# Designing a minibinder against a bacterial GYD domain protein

A surface that mixes hydrophobic side chains with acidic ones poses a chemical problem. A binder has to cover the greasy parts while leaving each nearby carboxylate either a polar partner or access to water. This site on a bacterial GYD domain-containing protein is such a surface.

Target sequence: MIFHITSQHDYESCEGTQEQRGEDVRPRSERQQWVEGNDKVKVIGAYGYQTQHRYYAIVEADDYADVQALFSAAGHIRAGEVEVVPVNDAIAKRKEFGEWGKYPV

Starting minibinder, 93 residues: GVIRQLEELLARASQPGLSLAELKRLRQEAIDILKANPNAFASPQKGQRAVSQALFEEIDDAEEEKMFLRAMIQEAMNRIRRAARRRARRAAQ

In silico complex, binder last:
Amino acid sequence: MIFHITSQHDYESCEGTQEQRGEDVRPRSERQQWVEGNDKVKVIGAYGYQTQHRYYAIVEADDYADVQALFSAAGHIRAGEVEVVPVNDAIAKRKEFGEWGKYPV
Amino acid sequence: GVIRQLEELLARASQPGLSLAELKRLRQEAIDILKANPNAFASPQKGQRAVSQALFEEIDDAEEEKMFLRAMIQEAMNRIRRAARRRARRAAQ
């Protein structure tokens, strides 16, 4: 199943903000490791709107709980709000049904 | 309340051996619970979005329907809990 993730960090809870103020936080490389996924969650795409402390991802997993756990371990739950929504792969479906490129532009 | 209703529905949706038709009936129950409780969300628009997400396209496989149904119930509960926590924090300020 494909999931779309929106992660919005609260300014005060974001580790990037805490680091800017000189607080002890995890290394940036460790904070960003979630983009590699794990044995249960394949990260298809990972994107950031860093000036707004907002992150987007497309992932594949069998279980919602495994997706939620990935973002919890990354500190995104503590930093703000994470929405995890199952979505269709519209491109894959269009290709599967033989509709891709069927209509001239 | 709404969380207890959704927890009970999640438990029912998690039972082994449910048919596609049974799982689709449970999805409709989830939609009905969400429609009946728009004030449980952070705003009416967020409640409408949760209902719209629950109307996901036709799934023709029982295991996929079960995975979808469980995911939507859990996400709805997380959004409702988060909204309740934020309301409590604002009331305390």
């Amino acid at each position: 199943m494909i999931f779309h993730i929106t992660s919005q960090h609260d300014y005060e809870s974001c580790e990037g903000t805490q680091e800017q103020r000189g607080e002890d936080v995890r290394p940036r490389s460790e904070r960003q490791q979630w983009v590699e996924g794990n044995d249960k969650v394949k990260v298809i795409g990972a994107y950031g709107y860093q000036t707004q402390h907002r992150y987007y991802a497309i992932v594949e997993a069998d279980d919602y709980a495994d997706v939620q756990a990935l973002f919890s371990a990354a500190g995104h739950i503590r930093a703000g709000e994470v929405e995890v929504v199952p979505v269709n792969d519209a491109i894959a479906k269009r290709k599967e049904f033989g509709e891709w490129g069927k209509y001239p532009v | 309340g709404v969380i207890r209703q959704l927890e009970e529905l999640l438990a029912r949706a998690s039972q082994p051996g449910l048919s596609l038709a049974e799982l689709k009936r449970l999805r409709q129950e989830a939609i009905d619970i969400l429609k009946a409780n728009p004030n449980a969300f952070a705003s009416p628009q967020k409640g409408q979005r949760a209902v719209s997400q629950a109307l996901f396209e036709e799934i023709d496989d029982a295991e996929e329907e079960k995975m979808f149904l469980r995911a939507m119930i859990q996400e709805a509960m997380n959004r409702i809990r988060r909204a309740a926590r934020r309301r409590a924090r604002r009331a305390a300020q």

The target's strands present M1, F3, V84, V85 and P86 alongside acidic E81 and E83. A helix adds Y64, and a loop adds D62 and D63. The binder meets them mainly with helix 4, helped by helix 3.

Every structure and binding verdict here comes from computation rather than experiment. Each candidate is made from, and compared with, the best design so far, called the incumbent.

Candidate 1. Next to the incumbent, the R49->K/A71->L/N78->H variant is predicted to bind far worse. In the starting binder, R49 forms a salt bridge with target E83, A71 nestles against target F3, Y64 and P86, and N78 hydrogen-bonds to that same Y64. The variant cannot be placed reliably. Leucine may crowd the alanine's niche, but any of the changes could be responsible.

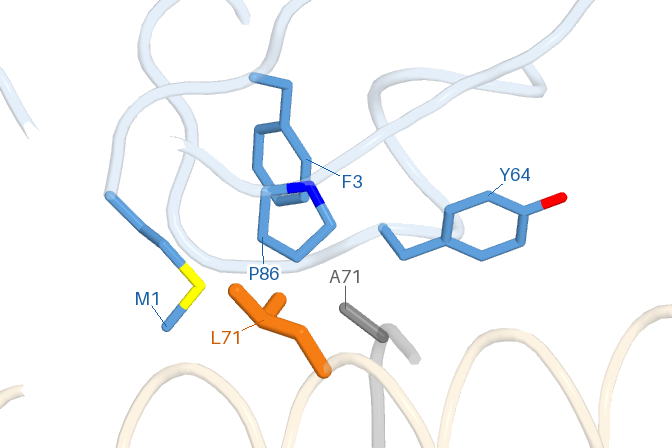
The binder's A71->L change, with the old side chain gray, the new one orange, and target M1, F3, Y64 and P86 blue. Here and below, any dashes link polar atoms that lie close in one sampled model; the discussion ignores those that don't recur across predictions.

Candidate 2. The modeled complex suggests that M67->F/R79->I greatly loosens binding versus the incumbent. Binder M67 lies against target M1 and D62, while R79 only grazes target E83 and V85. No dependable arrangement emerges afterward. A rigid ring may fit poorly where flexible methionine sits, though its effect is not isolated here.

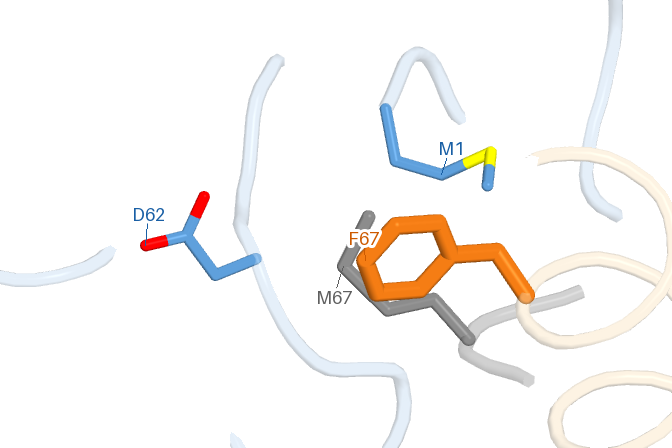
M67->F beside target M1 and D62.

Candidate 3. With F56->N/A71->V applied, predicted binding is roughly maintained. Binder position 56 has no lasting contact either way. V71 keeps alanine's contacts with target F3, Y64 and P86 and also reaches M1. Elsewhere, binder R49 gains packing against target E83, while the hydrogen bond to target N88 and packing against D62 and E81 disappear. A small branched side chain seems tolerable at 71, but the incumbent stays.

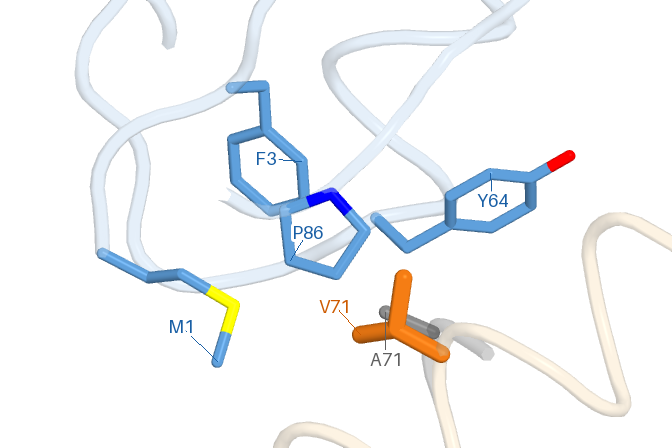
A71->V among target M1, F3, Y64 and P86.

Candidate 4. Carrying Q53->P/F56->Q, the modeled complex appears far less stable than the incumbent. Binder Q53 originally rests on target V85, and F56 has no regular partner. The variant's placement is uncertain. Proline lacks the backbone NH that a helix uses for hydrogen bonding, so distortion of helix 3 is a plausible cause.

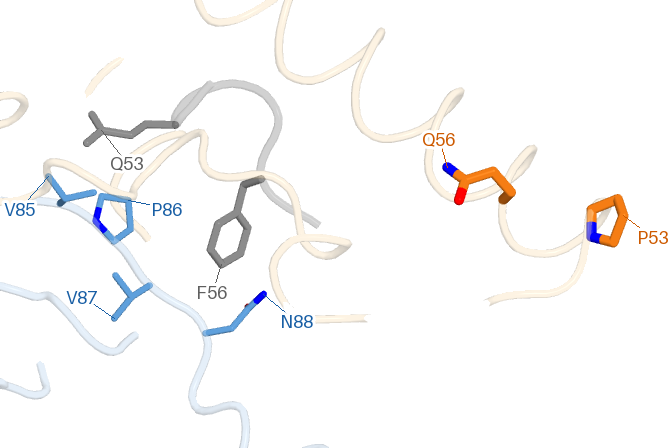
Q53->P/F56->Q laid onto the earlier design's pose, with target V85, P86, V87 and N88.

Candidate 5. For A71->Y, the computed call is worse binding. This lone change puts a large aromatic ring where a methyl group meets target F3, Y64 and P86, and no trustworthy pose results. Together with the tolerated valine, this suggests a niche with limited room.

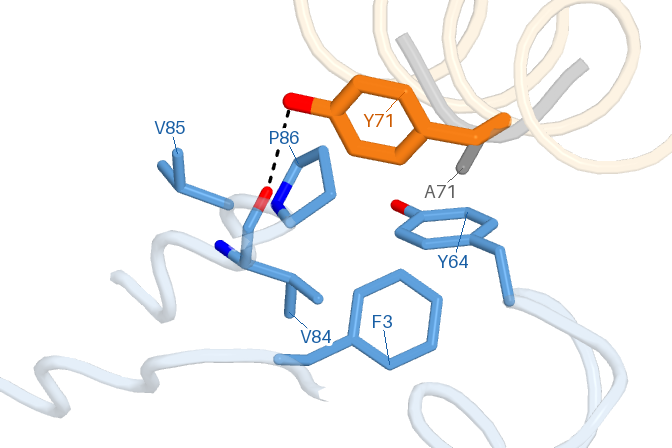
A71->Y with target F3, Y64, V84, V85 and P86.

Candidate 6. Modeling suggests that, upon Q53->Y/F68->I/R70->Y, the binder loses much of its affinity. The old residues touch target V85, cover P86 and form a salt bridge with D63, respectively. Tyrosine cannot replace arginine's charge, and isoleucine offers proline no aromatic face. Either might matter, but there is no reliable complex to inspect.

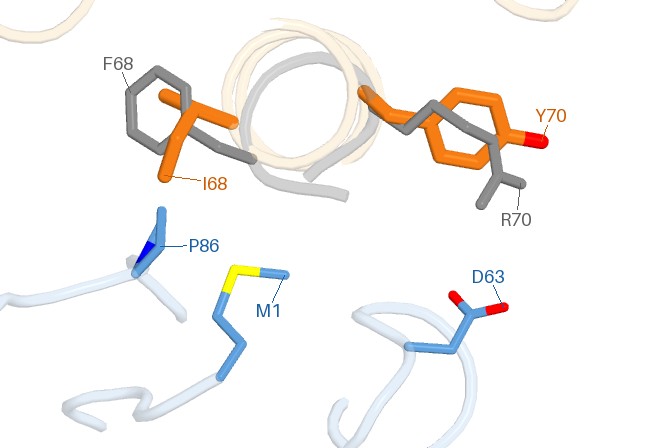
F68->I/R70->Y with target M1, D63 and P86.

Candidate 7. Next to the incumbent, the M67->Y variant is expected to bind far worse. Methionine's fit against target M1 and D62 gives way to a binder with no well-defined placement. Because this change comes alone, it strengthens the suspicion from candidate 2 that position 67 accommodates a slender, flexible chain better than a ring.

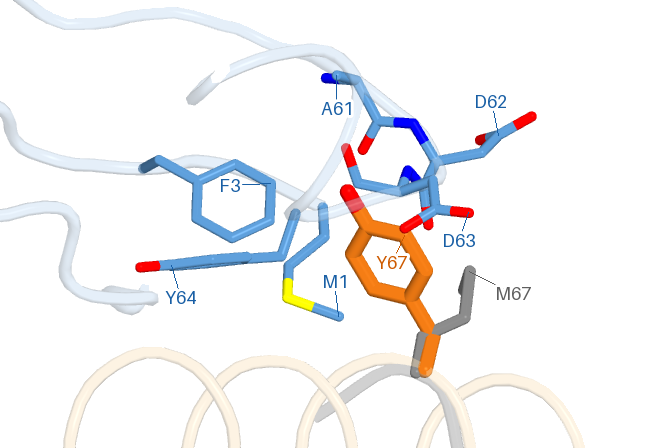
M67->Y laid onto the earlier design's pose, with target M1, F3, D62, D63 and Y64.

Candidate 8. The modeled complex suggests that E57->Q/R82->N tightens binding versus the incumbent. Binder loop residue 57 gives up its hydrogen bond to target N88, and residue 82 loses its packing and salt bridge with target E81. Binder R49 gains packing against target E83, while A71 slips off target F3. These contacts, mostly losses, do not explain the gain. Both changes carry forward.

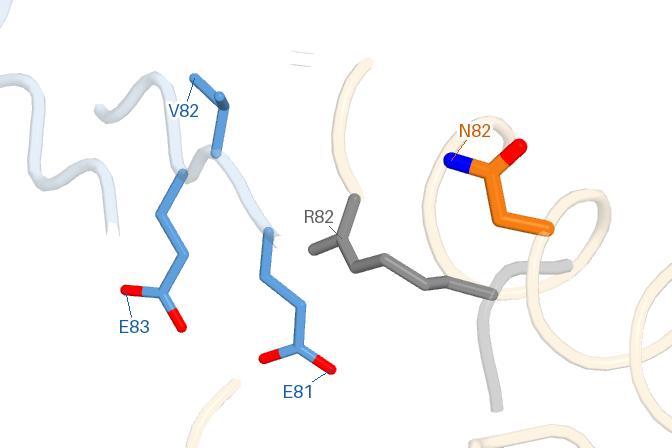
R82->N near target E81, V82 and E83.

Candidate 9. With K46->Y/A71->K applied, predicted binding is sharply reduced. Binder K46, on helix 3, pairs with target E81, and A71 sits against target Y64 and P86. The variant finds no convincing pose. Removing a salt bridge and pushing a long, charged side chain into a hydrophobic niche could both contribute.

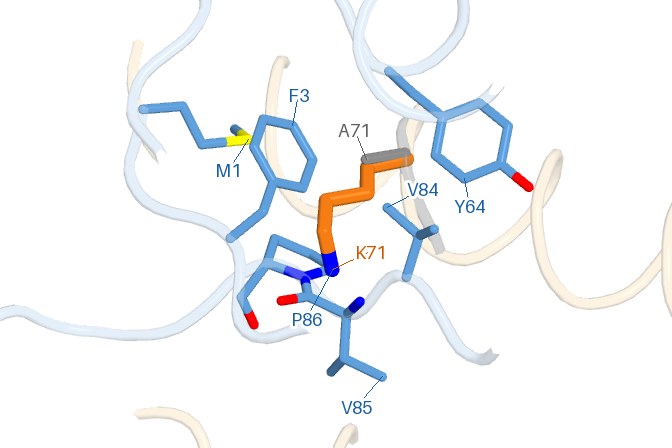
A71->K laid onto the earlier design's pose, with target M1, F3, Y64 and V84 to P86.

Candidate 10. Carrying R49->K/N78->S, the modeled complex appears less stable than the incumbent. Lysine keeps the salt bridge to target E83 but lacks arginine's packing against it. Binder N78 only brushes target Y64 and Q68, whereas serine hydrogen-bonds to Q68. Arginine's broad, flat tip may offer more than charge in this pose, although the serine could also be at fault.

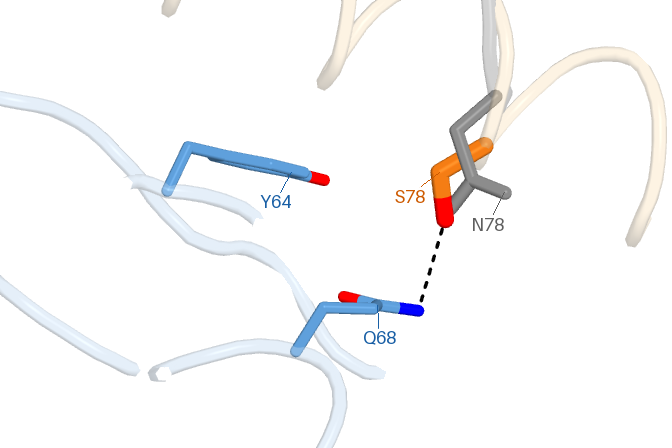
N78->S beside target Y64 and Q68.

Candidate 11. For E75->T, the computed call is worse binding. Binder E75, on helix 4, lies against target Y64, E83 and V84, hydrogen-bonding to Y64 and the V84 backbone. Threonine retains only the E83 packing and the backbone bond. The pose shifts: binder M67 gains contact with target F3, D63 and Y64, but R49, Q53 and F68 lose their packing along the target strand. Threonine is probably too short to bridge tyrosine and strand.

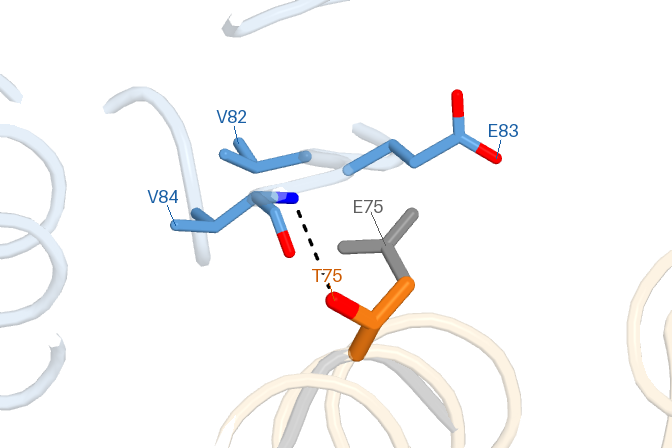
E75->T with target V82, E83 and V84, the old binder laid onto the new pose.

Candidate 12. Modeling suggests that, upon A30->L, the binder gains affinity. Position 30 is on helix 2, and neither side chain engages the target consistently, so direct contacts offer no explanation. Leucine might improve packing within the binder itself. The change joins the incumbent.

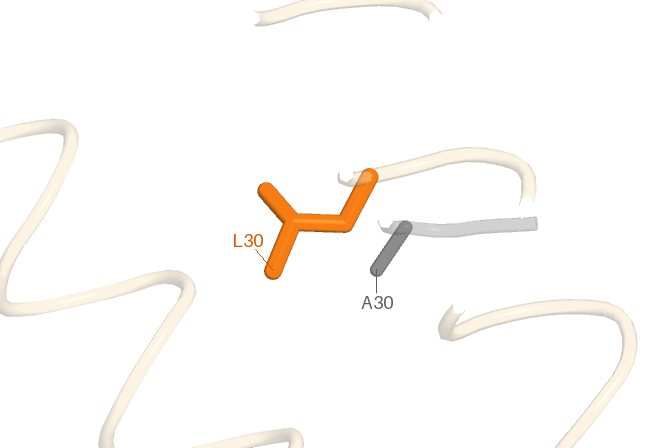
A30->L, with no target residue close enough to draw.

Candidate 13. Next to the incumbent, the E75->I variant is predicted to bind far worse. Isoleucine touches target Y64 and P86, but its side chain cannot make glutamate's hydrogen bonds to Y64 and the V84 backbone. Binder R49 and Q53 also release target E83, although R70 gains a salt bridge to target D63. Threonine, which keeps the backbone bond, costs less, so hydrogen bonding seems central here.

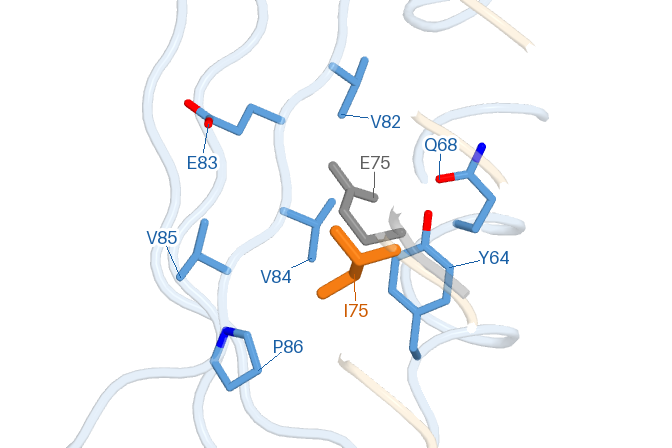
E75->I with target Y64, Q68 and V82 to P86.

Candidate 14. The modeled complex suggests that G47->H/L55->Q/R79->Q loosens binding versus the incumbent. Binder positions 47 and 55 have no persistent contact before or after. R79 by now leans on target E83 and forms a salt bridge with it, whereas glutamine hardly reaches it. R49's packing and the hydrogen bonds from Q53 and N78 also go, though M67 regains target D62. Binder E75 ends up near E83, so poorly compensated negative charge may contribute.

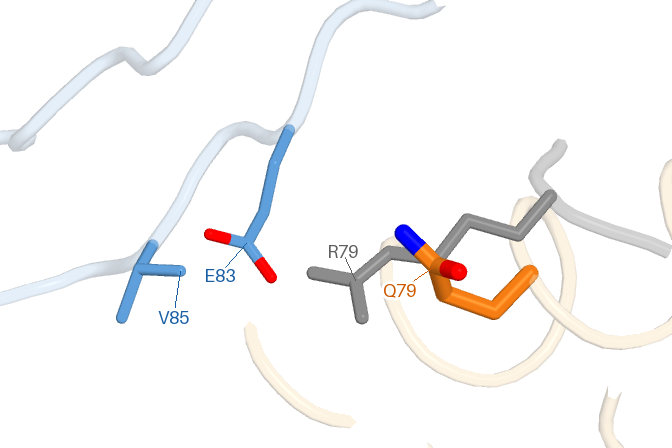
R79->Q beside target E83 and V85.

Candidate 15. With E64->D applied, predicted binding is essentially maintained. Binder E64, on helix 4, has no stable target partner, and neither does aspartate. Shortening an unengaged side chain while keeping its charge seems to matter little, and the change is not kept.

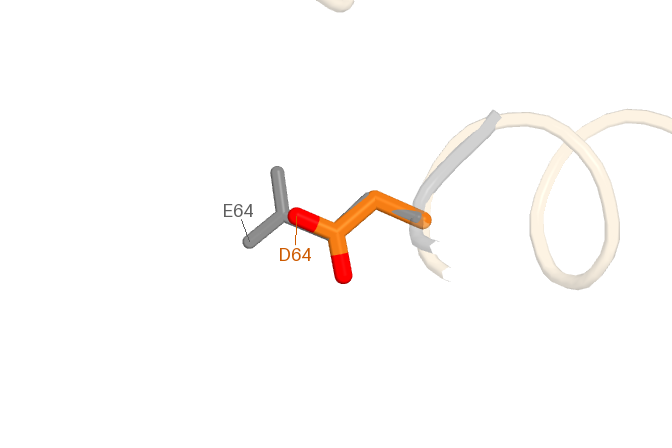
The binder's E64->D change, with no target residue in drawing range.

Candidate 16. Carrying Q53->R/M67->G/N78->P, the modeled complex appears far less stable than the incumbent. Binder Q53 and N78 hydrogen-bond to target E83 and Y64, respectively, and M67 touches target M1. The new contacts cannot be assigned with confidence. Glycine removes a packing side chain, and both glycine and proline tend to destabilize helices, so helix 4 may suffer.

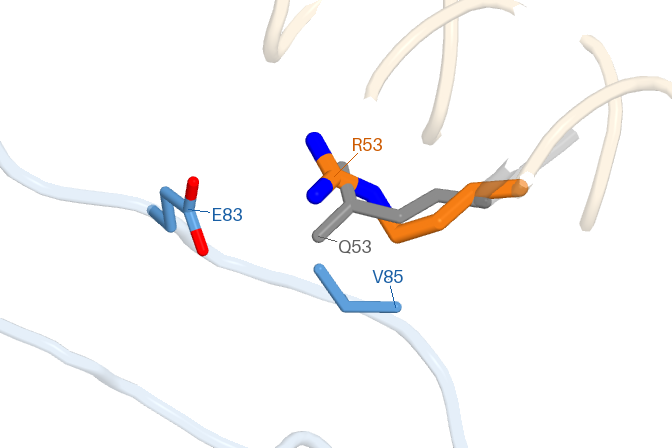
Q53->R near target E83 and V85.

Candidate 17. For A21->P, the computed call is no real difference in binding. Neither residue holds a target contact. Position 21 lies near the start of binder helix 2, where proline is generally easier to accommodate than in mid-helix, which may explain the tolerance. The incumbent keeps alanine.

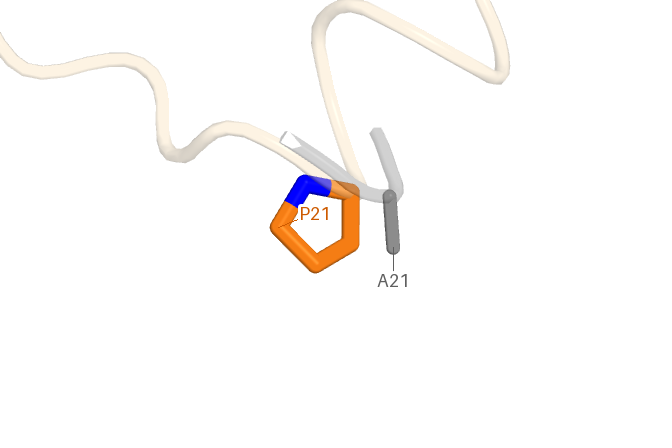
A21->P, with no target residue near enough to show.

Candidate 18. Modeling suggests that, upon P44->E, the binder loses a great deal of affinity. The helix 3 proline has no sustained target contact, but glutamate lands near the like charge of target E81. Binder R49 and Q53 lose their hold on target E83. Repulsion plausibly unsettles this helix's fit against the acidic strand.

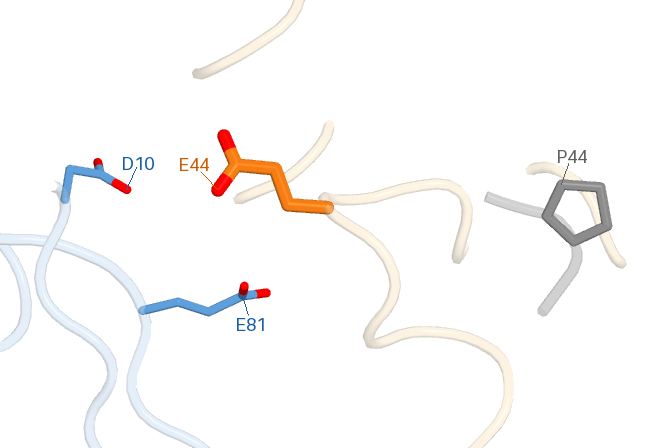
P44->E with target D10 and E81, the old binder laid onto the new pose.

Candidate 19. Next to the incumbent, the P44->E/A54->L/R79->Q variant is predicted to bind better. Binder positions 44 and 54 lack regular contacts before and after, and Q79 only skims target E83 and V85, giving up arginine's salt bridge. The pose shifts: binder K46 switches from target E81 to E83 as R49 lets go, Q53 hydrogen-bonds to the target's P86 backbone, and M67 regains target D62. The shift may spare E44 the repulsion seen in candidate 18. A54->L is never tried alone, so the credit goes to the combination, which is kept.

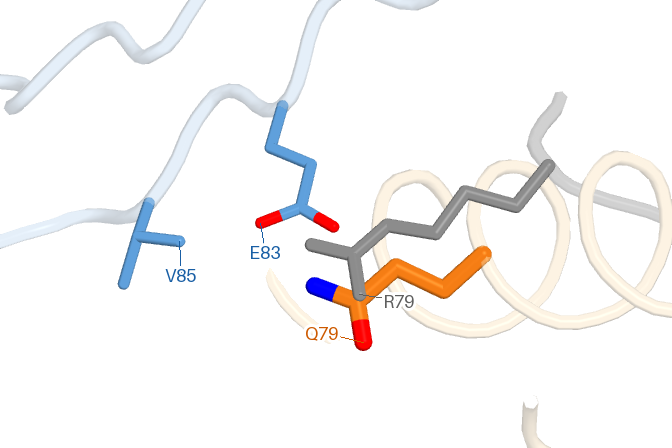
R79->Q with target E83 and V85.

Candidate 19 is the best design overall. It carries A30->L/P44->E/A54->L/E57->Q/R79->Q/R82->N, has a confidently modeled interface, and is predicted to bind far better than the start.

Final sequence: GVIRQLEELLARASQPGLSLAELKRLRQELIDILKANPNAFASEQKGQRAVSQLLFQEIDDAEEEKMFLRAMIQEAMNQIRNAARRRARRAAQ

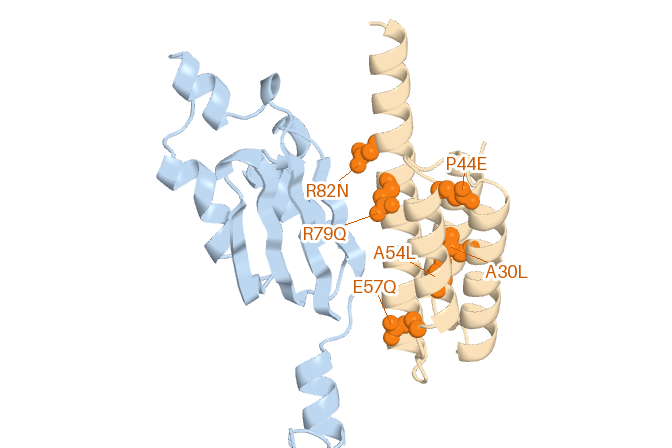
The whole final complex, with the target pale blue, the binder pale orange, and side chains that differ from the start as orange spheres.

Against this target, the predictions favor a helix that fits the hydrophobic patch closely. That means flexible methionine at binder position 67 against target M1 and D62, a small residue at 71 against target F3 and Y64, and binder F68 and M72 over target P86. They also favor glutamate at 75, hydrogen-bonding to target Y64 and the V84 backbone, with binder Q74 resting on the same tyrosine.

Around that core, the best model uses positive side chains for the acids, pairing binder K46 with target E83 and binder R86 with target E81. Amides fill in the edges: binder Q53 and N78 bond to the backbone of target P86 and V82, while Q57 and N82 now reach target N88 and E81. Individual salt bridges appear negotiable, and positions without direct contact, such as 30, can still matter.

The predictions argue against aromatic rings at 67, bulky side chains at 71, and short or nonpolar replacements at 75. Prolines within the contacting stretches of helix also look risky, though they are only tried alongside other changes. Added negative charge is disfavored when it lands near target E81, so an acid at 44 has to be judged together with the pose it ends up in.